Designing a nanobody against a Chitinophagaceae immunity protein

The target is immunity protein 10 of a polymorphic toxin system from Chitinophagaceae, or possibly one domain of it. The site spans strand residues, the neighboring loops and a helical stretch toward the C-terminus.

Target sequence: MAYEYYLQAYLNQEPQEIQVDFIIALLTKYISSAGENFVDICFDHENGCTIFMDRNSKFIGNLTISRPCSGPDFSELIYQLMQTGNFIFFEPDGKYPIILSANIEAHLPPEMIETLGKPKTAVSKEHFFELLANAR

The binder is a 114-residue nanobody, starting from this sequence: QVQLVESGGGLVQVGGSLRLSCVVSGSVFSIYRMGWYRQAPGKRREMVADINQFGYIEYAGSVKGRFTISRDNAKKTSYLQMNNVKPEDTGVYYCRLLSFRSYWGQGTQVTVSS

Predicted structure:
């Protein structure tokens, strides 16, 4: 079964429009290859993954990380990506979703909350790393 | 709520073809991935094929070149075209939909006979 992390941003229960250039800027130093709807990122010989995203749009709010790796650079990147908007992090069948600020919850679609459960709010980067490690 | 209804299963001769369909009904926020899994008697359920929202496809090695997955987002439907079927393709085929969580169909039997 494919294993994914989902990063999705919402504003007033609608997909948030984040300039794709902000996202690309965070990914640039890790990109090893790219296609129309994805980038492959690499942190070292054993740590890399594929991020699916619409690279041809001016705005995005939805990233899918396929076969996510582990390690501090990867966790840091997820945190930085989530700081670009009102992102919620979740995994299929995960224990809880994660947000970086409590006010983000009001922006999420109600169906998302009913399905995924109440998100946990990270109060610091270190707390986010703990939540991420225990989310599965 | 959300229901996945598979159709198209049945008896097929070795070397023949069969097309499975899976229709999603009910309210679903987004469909990030749709897939087909199968389970033979006494074995674990295994991935056969899946396709993400961008059209990126993965196949099990045992079916690559013989099976084709596709999806119609407007109809909320996925298809599995099974060609050149073999006896080892016999099993119950399950549709999987990934939205915020995994949803599964009830399954449809495919039996390959000589």
């Amino acid at each position: 079964m494919a294993y994914e992390y989902y990063l999705q941003a919402y504003l007033n229960q609608e997909p948030q429009e984040i300039q794709v250039d902000f996202i690309i800027a965070l990914l640039t130093k890790y990109i090893s290859s790219a296609g129309e709807n994805f980038v492959d990122i690499c942190f070292d010989h054993e740590n890399g993954c594929t991020i699916f995203m619409d690279r041809n749009s001016k705005f995005i709010g939805n990233l899918t990380i396929s076969r996510p790796c582990s390690g501090p650079d990867f966790s840091e990147l997820i945190y930085q990506l989530m700081q670009t908007g009102n992102f919620i992090f979740f995994e299929p069948d995960g224990k809880y979703p994660i947000i970086l600020s409590a006010n983000i919850e009001a922006h999420l679609p109600p169906e998302m909350i009913e399905t995924l459960g109440k998100p946990k709010t990270a109060v610091s980067k270190e707390h986010f790393f703990e939540l991420l490690a225990n989310a599965r | 709520q959300v229901q996945l209804v598979e159709s198209g299963g049945g008896l097929v001769q070795v070397g023949g073809s069969l097309r499975l369909s899976c229709v999603v009904s009910g309210s679903v926020f987004s469909i990030y991935r749709m897939g087909w899994y199968r389970q033979a008697p006494g074995k674990r359920r295994e991935m056969v094929a899946d396709i993400n929202q961008f059209g990126y496809i993965e196949y099990a090695g045992s079916v690559k070149g013989r099976f084709t997955i596709s999806r119609d987002n407007a109809k909320k439907t996925s298809y599995l075209q099974m060609n050149n079927v073999k006896p080892e393709d016999t099993g119950v085929y399950y549709c999987r939909l990934l939205s915020f969580r995994s949803y599964w169909g009830q399954g449809t039997q495919v039996t390959v006979s000589s």

All structures and outcomes here are computed predictions, with nothing measured at the bench. Numbering runs sequentially along each chain, without any antibody scheme. Each variant is compared with the parent, meaning the best design up to that point. Swaps are always in the binder.

Variant 1. Phe54 to Ser plus Glu58 to Tyr, both in CDR2, ranks worse. In the parent, Phe54 lies against the target's Asn37, Phe52, Met53 and Asp54, while Glu58 forms a salt bridge with target Arg67. The variant cannot be placed reliably on the target. It gives up both an aromatic ring and a charge pair, so either could be responsible. Both swaps are dropped.

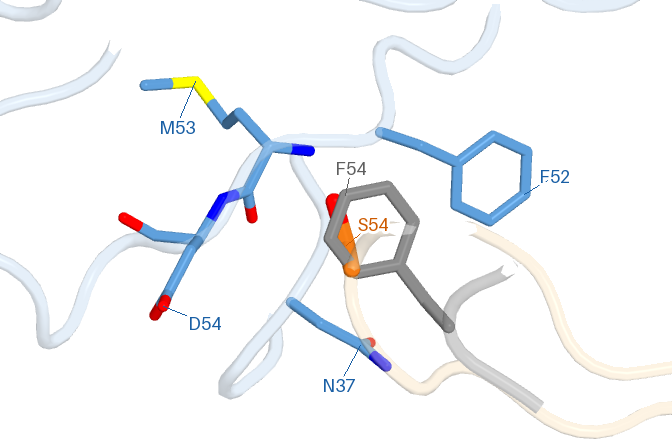
Phe54 to Ser beside target Asn37, Phe52, Met53 and Asp54, with the old side chain gray, the new one orange and target residues blue. Dashes in these pictures mark polar contacts in a single prediction; the text counts only contacts that most of the models share.

Variant 2. Arg33 to Lys in CDR1 leaves predicted binding about the same. Arginine rests against target Glu4 and forms a salt bridge with it. Lysine makes less contact but retains the bridge, suggesting that the positive charge matters more than the group carrying it. The parent stays.

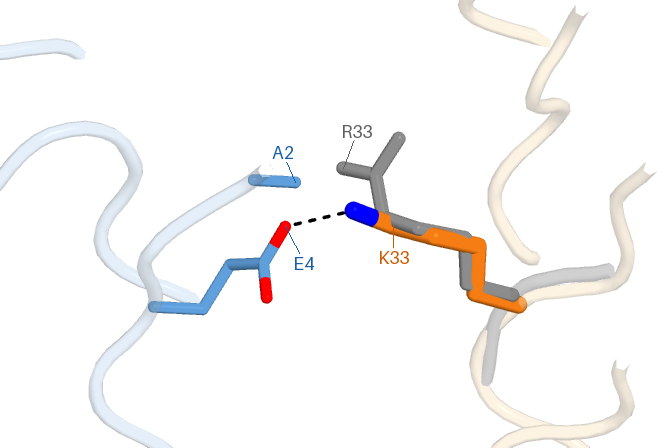
Arg33 to Lys, with target Ala2 and Glu4.

Variant 3. With Arg96 to Pro in CDR3, the ranking hardly moves. Arginine touches target Met1, whereas proline has no consistent partner, and the binder shifts. Its Phe29 trades target Tyr10 and Pro109 for Met112 and Thr115, its Arg33 picks up Met1, and its Tyr32 leaves target Tyr6. The gains and losses may simply cancel. Arg96 remains.

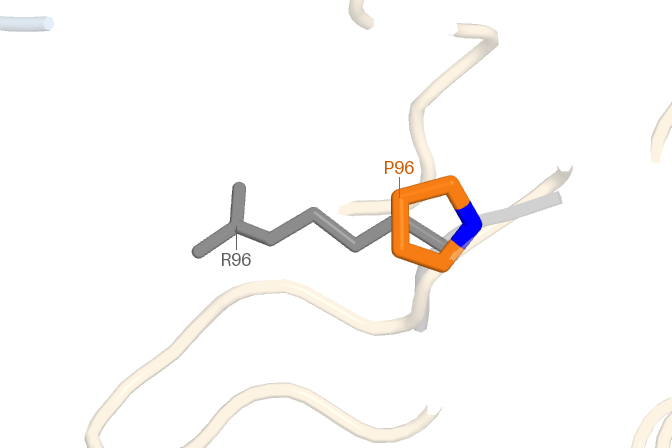
Arg96 to Pro, with the old binder overlaid on the new pose and no target residue near enough to draw.

Variant 4. Phe54 to Gln is predicted to impair binding. The ring's contacts with target Asn37, Phe52, Met53 and Asp54 give way to an uncertain binding mode. Position 54 changes alone this time, and a flexible polar amide seems a poor substitute for a broad, flat surface. Phenylalanine stays.

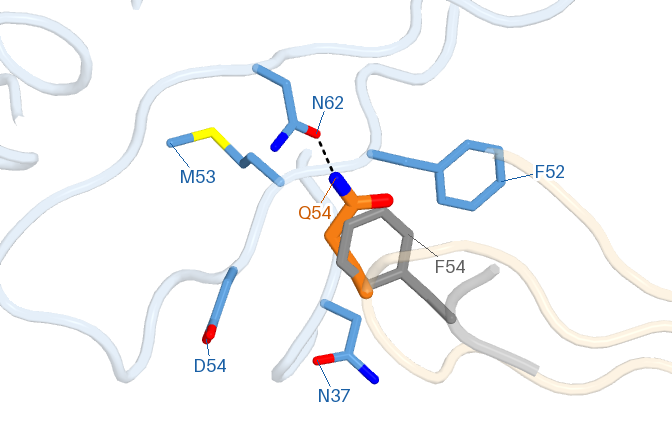
Phe54 to Gln, with target Asn37, Phe52, Met53, Asp54 and Asn62.

Variant 5. Gln53 to Asn in CDR2 ranks worse. Glutamine only grazes target Asn62 and Thr64, yet shortening it by one methylene leaves the complex without a dependable placement. Such faint contacts do not explain the result. The swap is discarded.

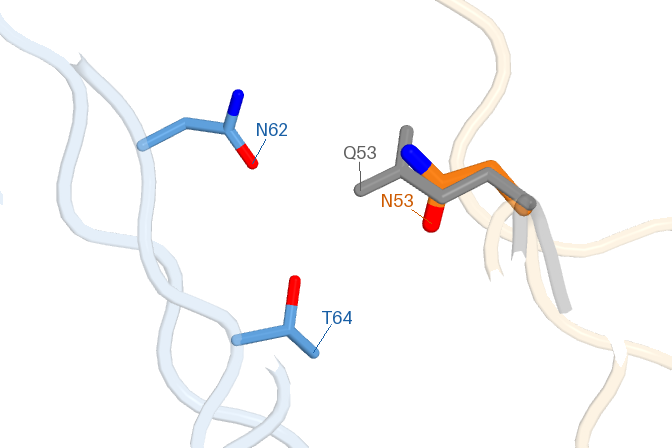
Gln53 to Asn, near target Asn62 and Thr64.

Variant 6. On changing Tyr56 to Arg in CDR2, the modelled interface deteriorates. Tyrosine sits against target Phe52, and with arginine no trustworthy arrangement emerges. A mobile, charged side chain probably covers that hydrophobic ring less well than another aromatic does. Tyr56 is retained.

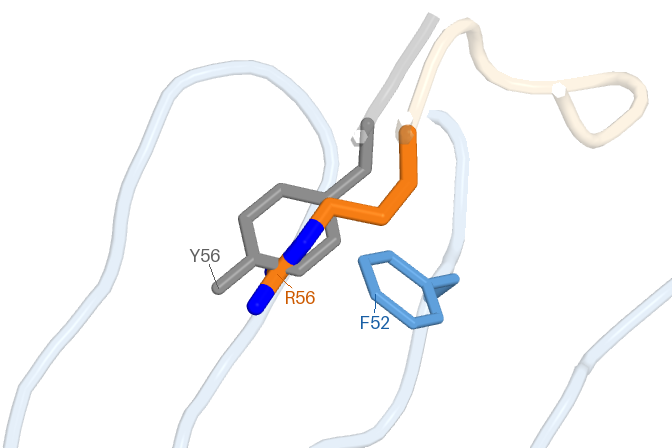
Tyr56 to Arg, beside target Phe52.

Variant 7. Tyr32 to Leu in CDR1 ranks better. Tyrosine contacts target Tyr6 and Gln8, hydrogen bonding to the latter. Leucine lets go of Gln8, holds on to Tyr6 and reaches target Phe90. Elsewhere, binder Asp50 gains contact with target Met1, and binder Phe54 loses target Asp54. A compact hydrophobic group against these aromatics appears to be worth more than the hydrogen bond. This becomes the parent.

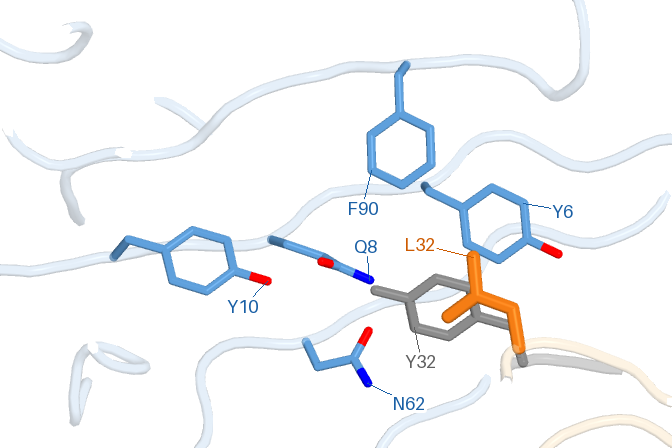
Tyr32 to Leu, among target Tyr6, Gln8, Tyr10, Asn62 and Phe90.

Variant 8. Phe29 to Tyr in CDR1 makes no real difference to predicted affinity. Phenylalanine meets target Pro109 and Glu111, while tyrosine meets Pro109 and Tyr10. Binder Ser102 also gains a hydrogen bond to target Asp93. Either ring seems adequate here, and the parent keeps Phe29.

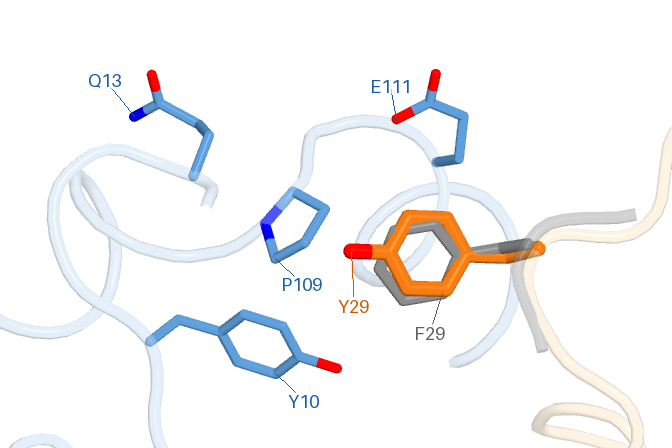
Phe29 to Tyr, with target Tyr10, Gln13, Pro109 and Glu111.

Variant 9. For Gln53 to Asp, predicted binding is stronger. In this parent, glutamine hydrogen bonds to target Asn62, whereas aspartate merely brushes target Thr64. Binder Ser102 gains a hydrogen bond to target Asp93, and binder Asp50 loses target Met1. These contacts offer no clear explanation, since the same Ser102 bond appears in variant 8 without benefit. The similarly sized asparagine ranks worse in variant 5, so charge may matter, although the parents differ. Asp53 is carried forward.

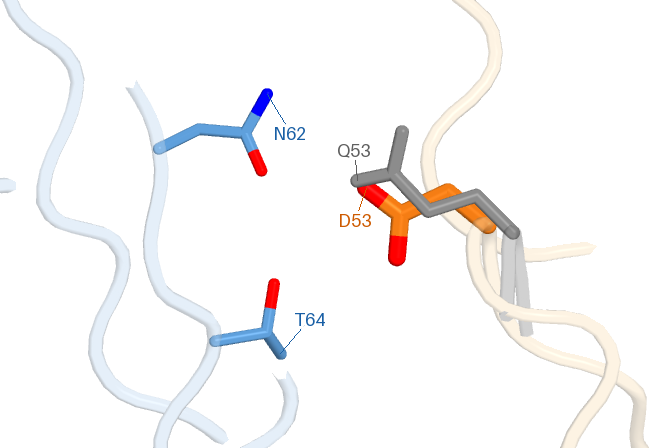
Gln53 to Asp, near target Asn62 and Thr64.

Variant 10. Predicted affinity is lower with Tyr56 to Lys. Both residues reach target Phe52, so the difference presumably lies in the quality of the contact: lysine offers a thin, flexible chain where tyrosine offers a rigid face. The swap is not kept.

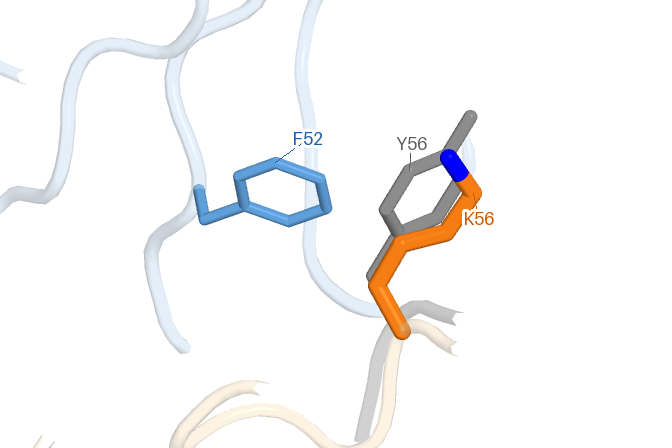
Tyr56 to Lys, beside target Phe52.

Variant 11. Leu98 to Trp in CDR3 is predicted to weaken binding. Tryptophan retains leucine's partners, target Tyr6 and Pro92, and binder Arg33 gains target Met1. However, binder Ser102 loses its backbone and side-chain hydrogen bonds to target Asp93. The bulky indole may nudge CDR3 away from that loop. The parent is unchanged.

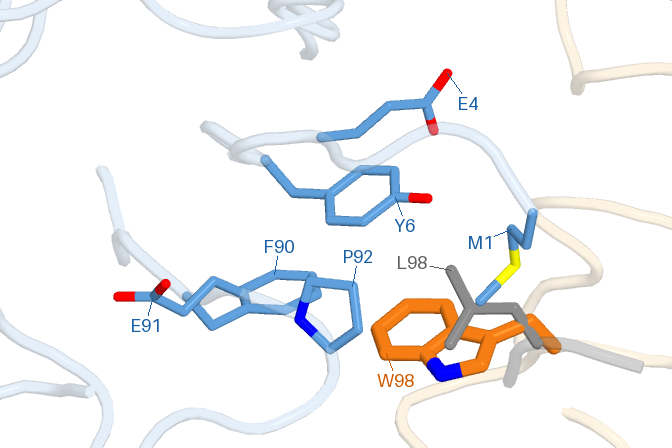
Leu98 to Trp, with target Met1, Glu4, Tyr6, Phe90, Glu91 and Pro92.

Variant 12. Tyr56 to Arg, now in the parent carrying Leu32 and Asp53, ranks worse. This time arginine does settle against target Phe52, as tyrosine does. Together with variants 6 and 10, this suggests that long cationic side chains suit the spot less well than the aromatic ring, even when they reach the same partner. Tyrosine stays.

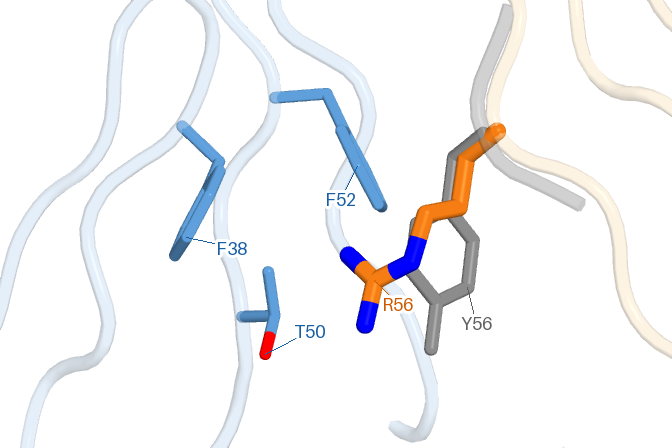
Tyr56 to Arg, with target Phe38, Thr50 and Phe52.

Variant 13. Phe54 to Leu gives weaker predicted binding. Phenylalanine contacts target Asn37, Phe52, Met53 and Thr64, with a backbone hydrogen bond to Asn37. Leucine still touches Asn37, Phe52 and Met53 but loses Thr64 and the hydrogen bond. A new salt bridge from binder Arg96 to target Glu4 does not make up the difference. Hydrophobicity alone seems insufficient at position 54, and the swap is dropped.

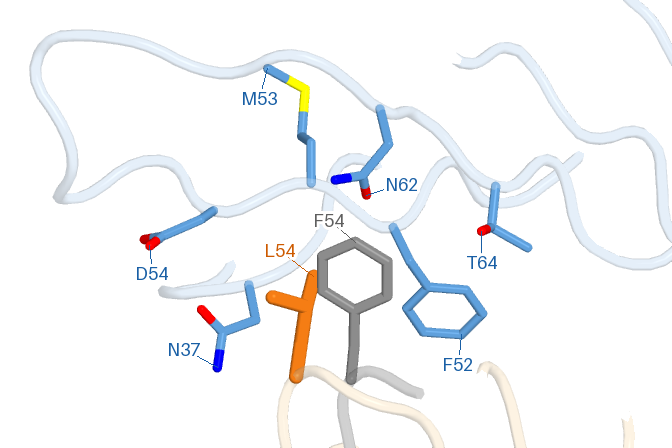
Phe54 to Leu, among target Asn37, Phe52, Met53, Asp54, Asn62 and Thr64.

Variant 14. With Arg33 to Lys in CDR1 and Ser102 to Thr in CDR3, the modelled interface improves. Lysine preserves the contact and salt bridge with target Glu4, and threonine preserves the backbone and side-chain hydrogen bonds to target Asp93. The unchanged contacts leave the gain unexplained. Lys33 alone is neutral in an earlier parent and Thr102 has no separate test, so neither can take the credit. Both join the parent.

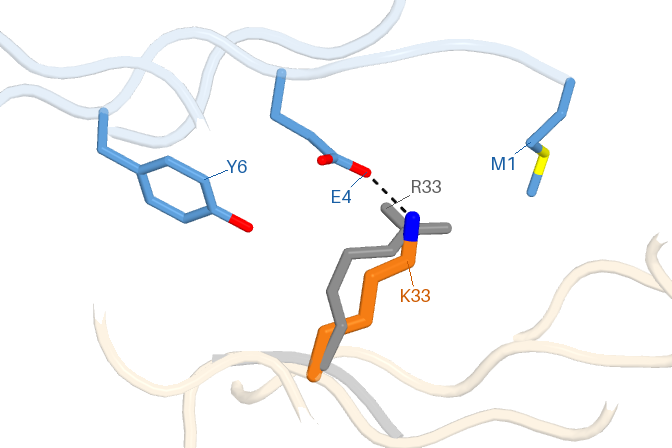
Arg33 to Lys, with target Met1, Glu4 and Tyr6.

Variant 15. Asn52 to Leu in CDR2 together with Arg101 to Ser in CDR3 ranks far worse. In the parent, Asn52 only skims target Phe52, and Arg101 leans on target Thr115. The variant has no reliable binding mode. Serine may be too short to reach the helix, or leucine may disturb the shape of CDR2, and the two effects cannot be separated. Neither swap is kept.

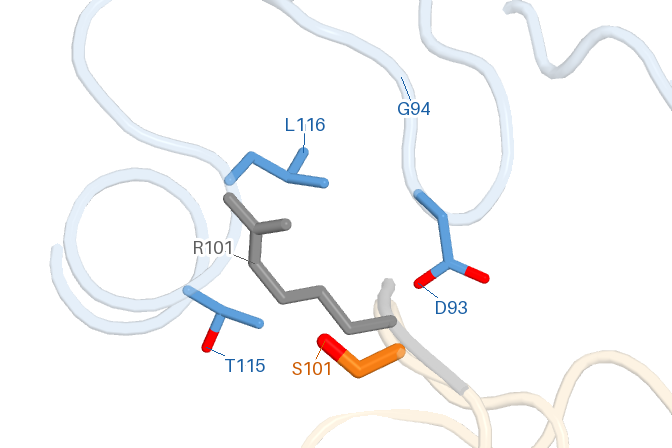
Arg101 to Ser, with target Asp93, Gly94, Thr115 and Leu116.

Variant 16. Phe29 to Tyr combined with Phe54 to Trp leaves predicted affinity essentially level. Tyr29 keeps target Pro109 and Glu111 and adds a backbone hydrogen bond to Glu111. Phe54 in this parent touches target Phe52 and Met53, while Trp54 also reaches Asn37 and Asp54 and hydrogen bonds to Thr64. A larger aromatic therefore seems tolerated, at least alongside Tyr29, but the extra contacts bring no net gain. The parent stands.

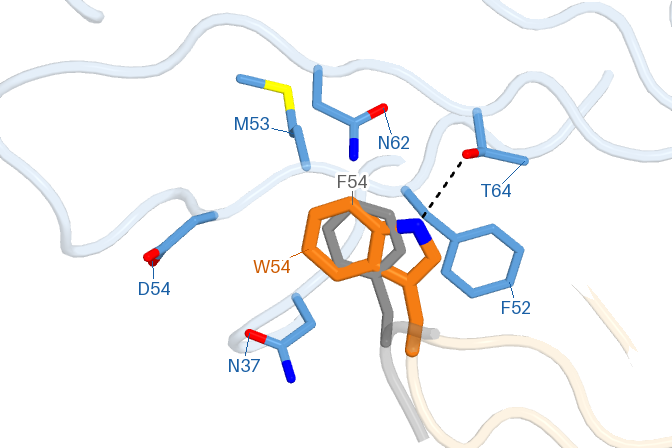
Phe54 to Trp, among target Asn37, Phe52, Met53, Asp54, Asn62 and Thr64.

Variant 17. Glu58 to Tyr on its own ranks worse. The salt bridge with target Arg67 becomes a hydrogen bond from a neutral side chain. The likely cost is the lost charge pairing, which may also contribute in variant 1. Glu58 remains.

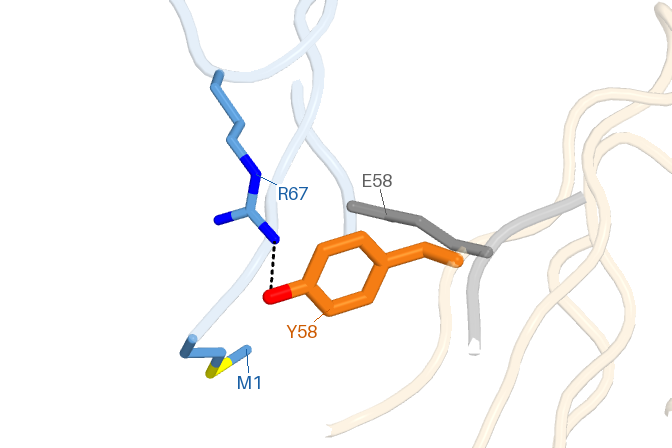
Glu58 to Tyr, with target Met1 and Arg67.

Variant 18. Leu98 to Ile is predicted to improve binding. Both isomers sit against target Tyr6 and Pro92, but with isoleucine, binder Arg101 gains hydrogen bonds to the backbone of target Pro92 and Gly94. Branching closer to the main chain may help seat CDR3 against this loop, the same loop where tryptophan costs hydrogen bonds. Ile98 is kept.

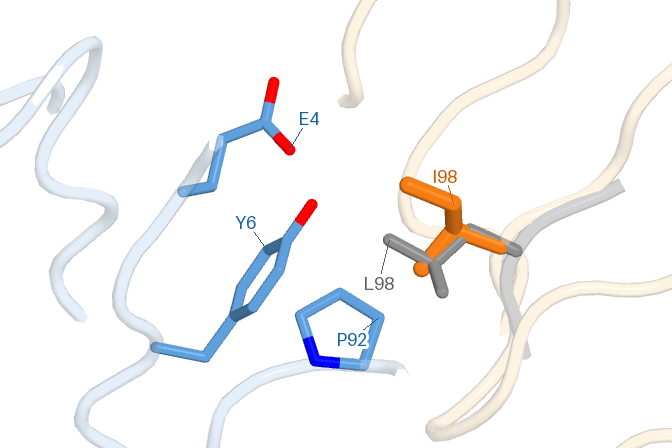
Leu98 to Ile, with target Glu4, Tyr6 and Pro92.

Variant 18 is the best design overall. It carries Leu32, Lys33, Asp53, Ile98 and Thr102, ranks far better than the start, and has a confidently predicted interface.

Final sequence: QVQLVESGGGLVQVGGSLRLSCVVSGSVFSILKMGWYRQAPGKRREMVADINDFGYIEYAGSVKGRFTISRDNAKKTSYLQMNNVKPEDTGVYYCRLISFRTYWGQGTQVTVSS

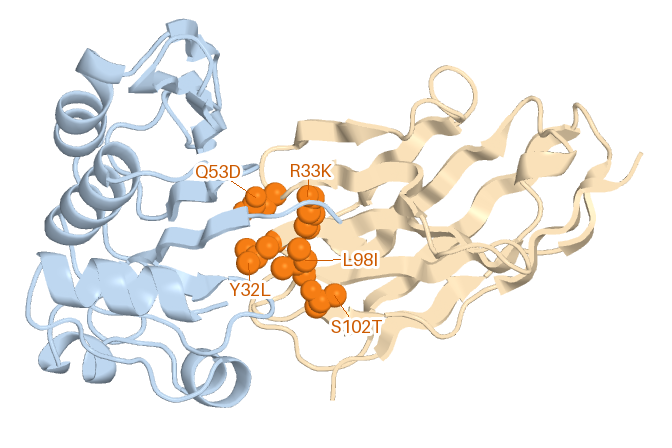
The final complex, with the target pale blue, the binder pale orange and the side chains that differ from the start as orange spheres.

So what does this target want? Around its Tyr6, Phe90 and Pro92, the predictions favor compact aliphatic side chains: leucine at binder position 32 and isoleucine at 98. Around its Phe52, they favor aromatics at binder positions 54 and 56. They also support complementary charges, with a cation at 33 facing target Glu4 and glutamate at 58 facing target Arg67. Aspartate is preferred at 53, for reasons that remain unclear.

On the helical side, binder position 29 accepts phenylalanine or tyrosine near target Pro109 and Glu111. Binder Phe100 covers target Phe90, Met112, Thr115 and Leu116, while binder Arg101 hydrogen bonds to the backbone of target Pro92, Gly94, Thr115 and Leu116, and binder Thr102 to target Asp93. In the framework, Tyr37 and Trp104 touch target Met1. These last five binder positions are never varied alone, so their importance is inferred mainly from the modelled structure.

The predictions argue against smaller, nonaromatic residues at 54, lysine or arginine at 56, asparagine at 53, tyrosine in place of the charge at 58, tryptophan at 98, and the combination of Leu52 with Ser101.